Designing a minibinder against a bacterial phosphoribosyltransferase domain

The target is a bacterial phosphoribosyltransferase domain-containing protein, or possibly one domain of it. Its site includes a helical stretch bearing Arg51, Lys52, Ile55, Ala56, Lys58 and Tyr59, another bearing Trp96, Tyr97, Arg98, Asn100, Phe101 and Arg102, and nearby loops.

That is a draft of the surface in words; every structure and outcome below is computed, and no affinity has been measured.

Target sequence: MGLLDLLFPKKCLECGQTGKYICGNCLKKVPPGGWINKETYSCFKYGGVIRKAIIALKYKYSAEIAGELAEICVKNLISNHFISGYRALVPIPLHWYRQNFRGFNQAEIIGEKIAKKMGWRFIPELLIKTKSTKSQVELKGPDRRKNLSGVFSLNPGILVSKYPSIILFDDVYTTGSTLSEAAKVLRRAGVKNVWGLTIAR

Starting minibinder, 73 residues: QDDSGLSEEERKARRLARYERLIREQSAEYGAPEGLLATLLEDAEDFAFDFGNDTAAFKRMFKRGYENYVRAQ

Modelled complex:
Amino acid sequence: MGLLDLLFPKKCLECGQTGKYICGNCLKKVPPGGWINKETYSCFKYGGVIRKAIIALKYKYSAEIAGELAEICVKNLISNHFISGYRALVPIPLHWYRQNFRGFNQAEIIGEKIAKKMGWRFIPELLIKTKSTKSQVELKGPDRRKNLSGVFSLNPGILVSKYPSIILFDDVYTTGSTLSEAAKVLRRAGVKNVWGLTIAR
Amino acid sequence: QDDSGLSEEERKARRLARYERLIREQSAEYGAPEGLLATLLEDAEDFAFDFGNDTAAFKRMFKRGYENYVRAQ
Repeated sequence: MGLLDLLFPKKCLECGQTGKYICGNCLKKVPPGGWINKETYSCFKYGGVIRKAIIALKYKYSAEIAGELAEICVKNLISNHFISGYRALVPIPLHWYRQNFRGFNQAEIIGEKIAKKMGWRFIPELLIKTKSTKSQVELKGPDRRKNLSGVFSLNPGILVSKYPSIILFDDVYTTGSTLSEAAKVLRRAGVKNVWGLTIAR
Repeated sequence: QDDSGLSEEERKARRLARYERLIREQSAEYGAPEGLLATLLEDAEDFAFDFGNDTAAFKRMFKRGYENYVRAQ
């Protein structure tokens, strides 16, 4: 009985090879992400085994998949001389309904492991999604199409002035609206250097 | 069905509409509050992409998710 548990090893999410969820051969096939703009970096293109790992983690908690994703992102950051001097990583929060429904925030789980390996501070409570669709009246403007989703505020219990340089972390970059909205909140509060980091684009 | 006469955009739109309906049906079955329903509908495109034709897997995920939601209350 106990020995049979040792016979169910990790298998690559793309090719099925035993050993890891993200094997080296499948990872090599994923193109690098690179800088999206002056302030936002992505480790990989969204595809292949990276896509499968991100999707697998969306709906079922796995510390091991999160650990492998974090490890490969850290190797990518170091190899590409990602900006030295960043001291605090802040994951993009989920809306509280989504957090309660999923039971976890994948950006928080992966981000914590990245921050630990990079020697960065990790401040998961700094940003809060506080929007209620009922209580929010949005005036006309360029952000009207976003409705009330993606609105962030700062945790009043955290002195943001202690963190002159912040890395905002999310799992996937799509339109950049989420990172852009979070960055506006931080800059308005006086954070001088705000950067974006994602696993995939 | 393989809708051979449909473009990829048309297939995606049909799948999206299917998942919007599924989200509403599951939310009604469990009695999900309006705010949770609105949040899940925002994710409908992701669910359609991730689950595709496997609506049984979606329903299993929805059940687990609603149980998580209830426990968090």

Each mutant is built on and compared with the working design, the best so far. Mutations always refer to the binder.

1. Is the p.Asn68Gln mutant predicted to bind more strongly? Prediction: yes, it appears to. On binder helix 3, Gln68 hydrogen-bonds to the backbone of target Phe101 and Arg102, just as asparagine did. Elsewhere, binder Asp43 gains a salt bridge to target Arg102, while binder Asp50 loses its polar bonds to target Lys58 and Tyr59. The longer amide may let the interface settle differently. Gln68 is kept.

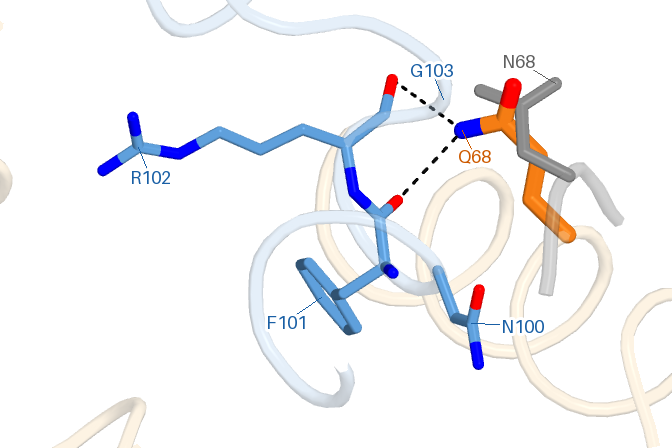
The p.Asn68Gln mutation beside target Asn100, Phe101, Arg102 and Gly103; in close-ups the old side chain is gray, the new one orange and target residues blue. Only one of the repeated predictions is pictured each time, with dashes for its possible hydrogen bonds; the text follows the consensus of the predictions, so the two can differ.

2. What is the net effect on modelled binding of p.Met61Phe? Prediction: a large loss. Either helix 3 side chain lies against target Tyr59 and Phe101, but contacts shift elsewhere, with binder Asp46 and Phe49 leaving target Ile55. A rigid ring probably fits this spot less well than flexible methionine, which stays.

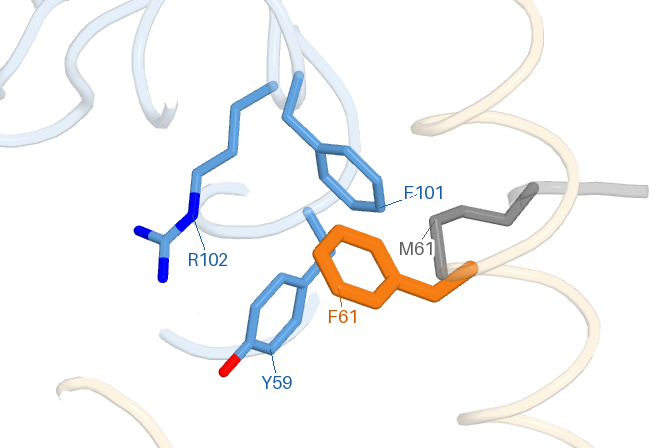
The p.Met61Phe mutation with target Tyr59, Phe101 and Arg102.

3. Is predicted binding worse or better with p.Thr39Phe? Prediction: better. On helix 2, threonine touched target Tyr97 and Arg98, with a backbone hydrogen bond to the latter. Phenylalanine gives up Arg98 in this model, keeps Tyr97 and reaches His95 and Leu148. The broader nonpolar contact plausibly helps, and Phe39 joins the working design.

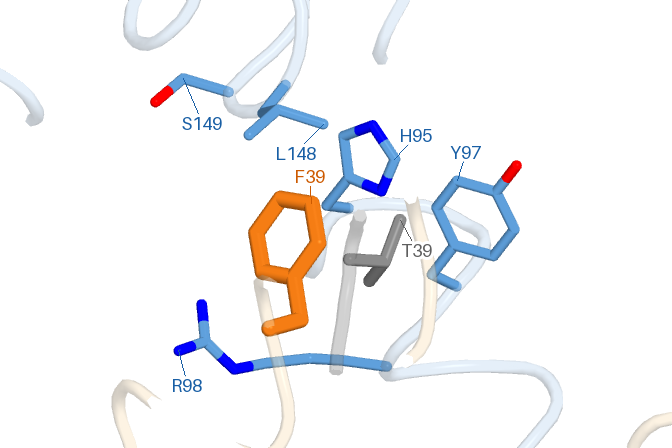
The p.Thr39Phe mutation with target His95, Tyr97, Arg98 and Leu148.

4. If the binder carried p.Leu40Trp + p.Asp43Asn + p.Ala72Thr, would its computed binding get stronger? Prediction: no, it would weaken greatly. Previously, Leu40 met target Phe101, Asp43 paired with target Arg98, and Ala72 rested on target Asn100. The mutant cannot be placed reliably, so its contacts are unknown. Added bulk or lost charge could be responsible, and the set is dropped.

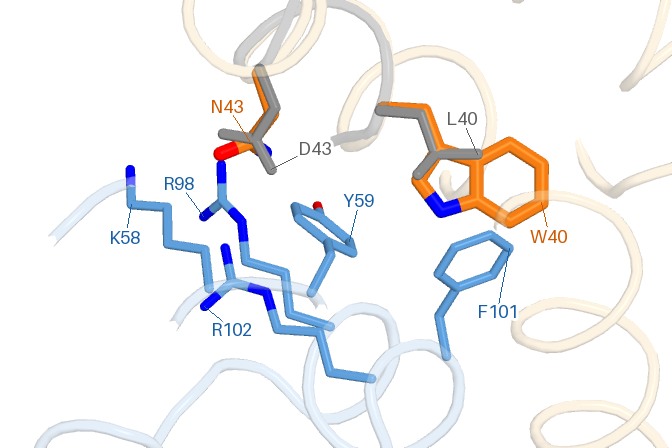
The p.Leu40Trp and p.Asp43Asn mutations, overlaid on the earlier pose, with target Tyr59, Arg98, Phe101 and Arg102.

5. Is the p.Phe49Leu + p.Asp50Leu + p.Tyr69Phe mutant predicted to bind more strongly? Prediction: yes, it appears stronger. On helix 2, Phe49 only grazed target Arg51, whereas leucine lies against Arg51 and Lys52. Position 50 trades target Ile55 for Ala56 and Lys60. On helix 3, Phe69 retains tyrosine's contacts with target Asn100 and Phe101 and adds Tyr97. Lysine and arginine have hydrocarbon stems that can suit leucine, but no mutation can be credited alone. All three are carried forward.

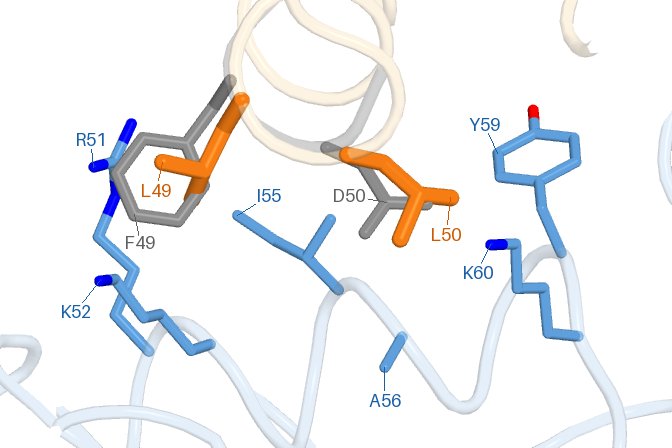
The p.Phe49Leu and p.Asp50Leu mutations with target Arg51, Lys52, Ile55, Ala56 and Lys60.

6. What does p.Gln73Leu do, on balance, to modelled binding? Prediction: essentially nothing. The terminal glutamine brushed target Trp96 and Asn100. Leucine settles against Trp96, while binder Leu49 loses target Arg51. The changes may cancel, or a contact at the chain's end may be worth little. Gln73 remains.

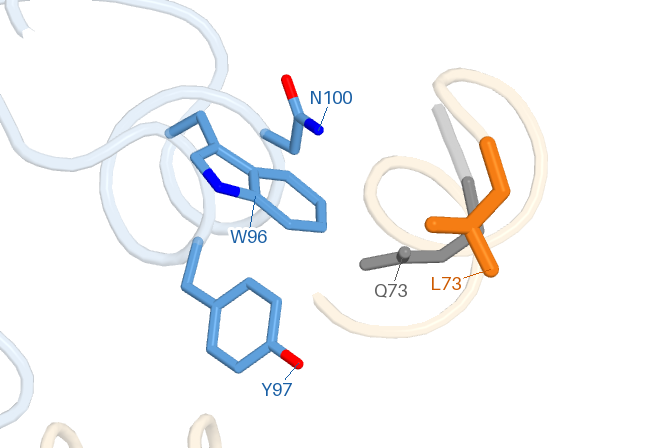
The p.Gln73Leu mutation with target Trp96, Tyr97 and Asn100.

7. Is predicted binding worse or better with p.Leu36Tyr + p.Asp43Gln + p.Leu49Asp? Prediction: much worse. In the working design, these helix 2 residues engage the target's Tyr97 and Phe101 (from Leu36), Tyr59, Arg98 and Arg102 (from Asp43), and Arg51 and Lys52 (from Leu49). No trustworthy arrangement emerges for the mutant. Neutralizing position 43 is again a suspect, though altered packing could equally be responsible. None is kept.

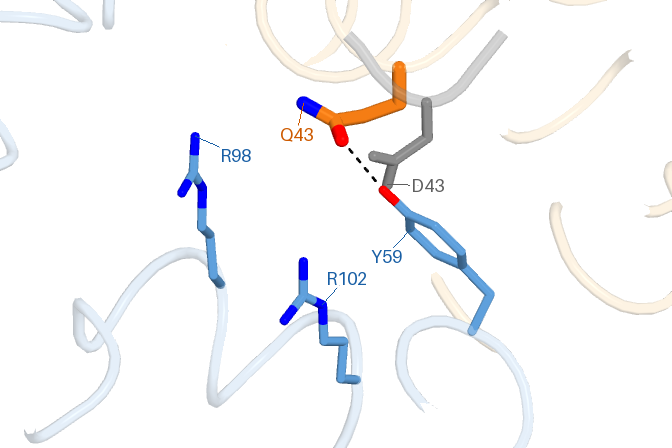
The p.Asp43Gln mutation with target Tyr59, Arg98 and Arg102.

8. If the binder carried p.Gln68Glu, would its computed binding get stronger? Prediction: no, it would weaken instead. Glutamine hydrogen-bonds to the backbone of target Phe101, but glutamate merely skims Asn100, Phe101 and Gly103. A likely reason is that asparagine and glutamine can donate a hydrogen bond to a backbone carbonyl, which a carboxylate cannot. Gln68 stays.

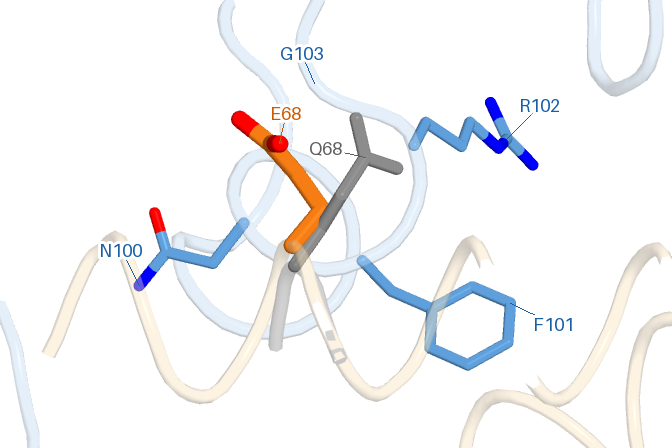
The p.Gln68Glu mutation with target Asn100, Phe101, Arg102 and Gly103.

9. Is the p.Asp46His mutant predicted to bind more strongly? Prediction: no, it appears weaker. Histidine on helix 2 still touches target Ile55 and Lys58, but aspartate's salt bridge to that lysine is gone, and binder Leu49 slips off target Arg51. Proximity seems a poor substitute for opposite charge, and Asp46 is retained.

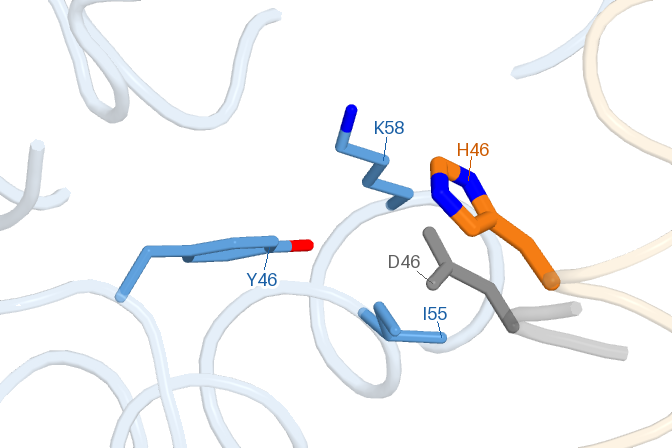
The p.Asp46His mutation with target Tyr46, Ile55 and Lys58.

10. What is the net effect on modelled binding of p.Leu36Gln? Prediction: a large loss. Both side chains contact target Tyr97 and Phe101, so the partners alone do not explain it. Presumably a polar amide pays a price for shedding water against these rings, which leucine avoids. Leu36 stays.

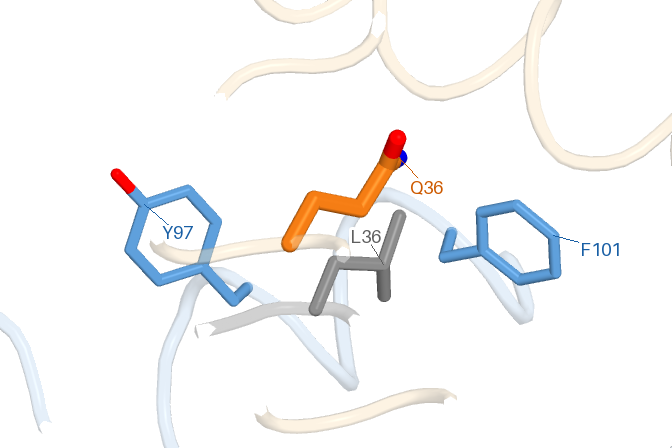
The p.Leu36Gln mutation with target Tyr97 and Phe101.

11. Is predicted binding worse or better with p.Pro33Met + p.Gly65Ile + p.Gln73Val? Prediction: far worse. The original residues make only glancing contact: loop Pro33 with target Tyr97, helix 3 Gly65 with target Asn100 and Phe101, and Gln73 with target Trp96 and Asn100. The mutant's placement is too uncertain to interpret. Isoleucine might crowd the space glycine leaves, but that is not tested separately. The set is discarded.

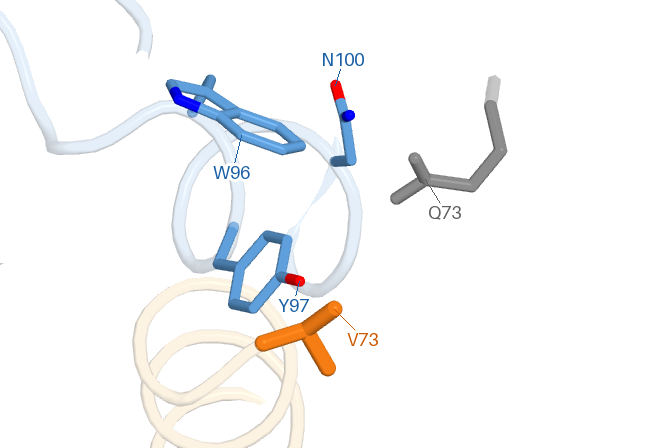
The p.Gln73Val mutation, overlaid on the earlier pose, with target Trp96, Tyr97 and Asn100.

12. If the binder carried p.Pro33Asp + p.Phe39Thr + p.Phe69Tyr, would its computed binding get stronger? Prediction: no, it would stay about the same. Asp33 grazes target Tyr97 as proline did, and Tyr69 matches phenylalanine's contacts. Phe39 by now touches target His95, Tyr97 and Arg98, and threonine loses only His95. Given mutant 3, either the companions compensate or the ring matters less in this background. The working design is unchanged.

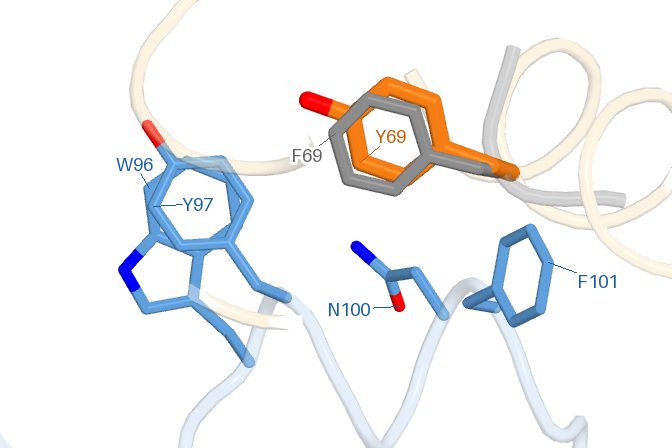
The p.Phe69Tyr mutation with target Trp96, Tyr97, Asn100 and Phe101.

13. Is the p.Phe39Leu mutant predicted to bind more strongly? Prediction: no, it appears comparable. Leucine covers the same target His95, Tyr97 and Arg98, adding a backbone hydrogen bond to Arg98. An aromatic ring therefore seems unnecessary here, though Phe39 remains.

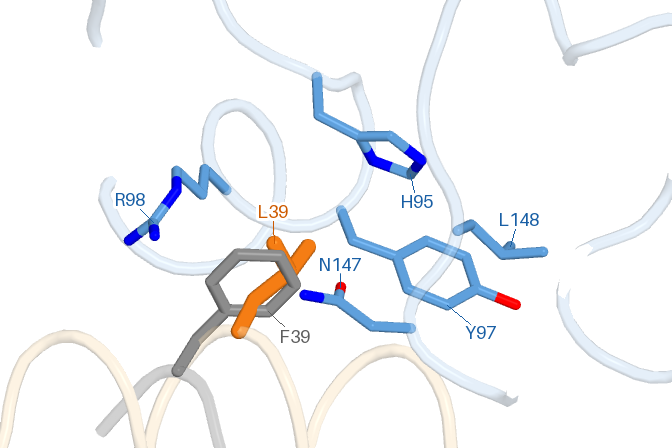
The p.Phe39Leu mutation with target His95, Tyr97, Arg98 and Leu148.

14. What does p.Leu40Glu do, on balance, to modelled binding? Prediction: a net loss. Glutamate meets target Phe101 as leucine did, and binder Leu50 picks up target Tyr59. A charge against a nonpolar ring is probably costly, even on a target rich in basic residues. Leu40 is retained.

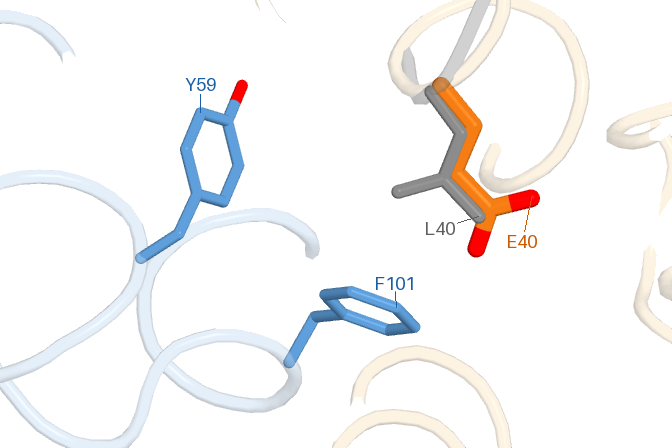
The p.Leu40Glu mutation with target Tyr59 and Phe101.

15. Is predicted binding worse or better with p.Asp43Glu? Prediction: worse. Glutamate preserves the salt bridges to target Arg98 and Arg102 and the hydrogen bond to Tyr59, but no longer nestles against that ring. Among other shifts, binder Asp46 swaps target Lys58 for Arg51, and binder Phe62 loses target Phe101. The extra methylene may disturb the spacing, so Asp43 stays.

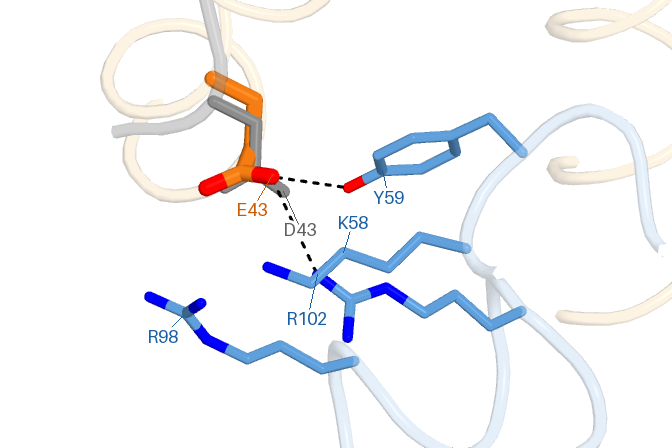
The p.Asp43Glu mutation with target Lys58, Tyr59, Arg98 and Arg102.

The best design overall is mutant 5, which differs from the start by p.Thr39Phe + p.Phe49Leu + p.Asp50Leu + p.Asn68Gln + p.Tyr69Phe. It is predicted to bind far better than the starting minibinder, with a confidently modelled interface.

Final sequence: QDDSGLSEEERKARRLARYERLIREQSAEYGAPEGLLAFLLEDAEDFALLFGNDTAAFKRMFKRGYEQFVRAQ

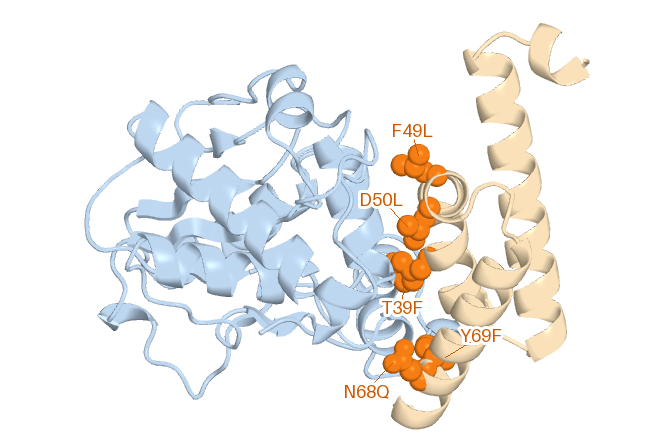
The final complex, with the target pale blue, the binder pale orange and side chains that differ from the start as orange spheres.

What, then, does this target want? Around its Tyr59, Tyr97 and Phe101, the predictions favor nonpolar binder side chains: Leu36, Leu40 and flexible Met61. Phenylalanine or leucine serves at 39, and phenylalanine or tyrosine apparently at 69. They also favor precisely placed acids, with binder Asp43 facing target Arg98 and Arg102, and binder Asp46 facing target Lys58. Binder Gln68 supplies an amide to the target backbone. Leucines at 49 and 50 appear to suit the target's Arg51 to Lys60 stretch, though they were introduced only as part of a group.

The predictions argue against glutamine at 36, a ring at 61, histidine at 46, and glutamate at 40, 43 or 68. Despite the target's positive charges, acids are favored only where their position and reach fit.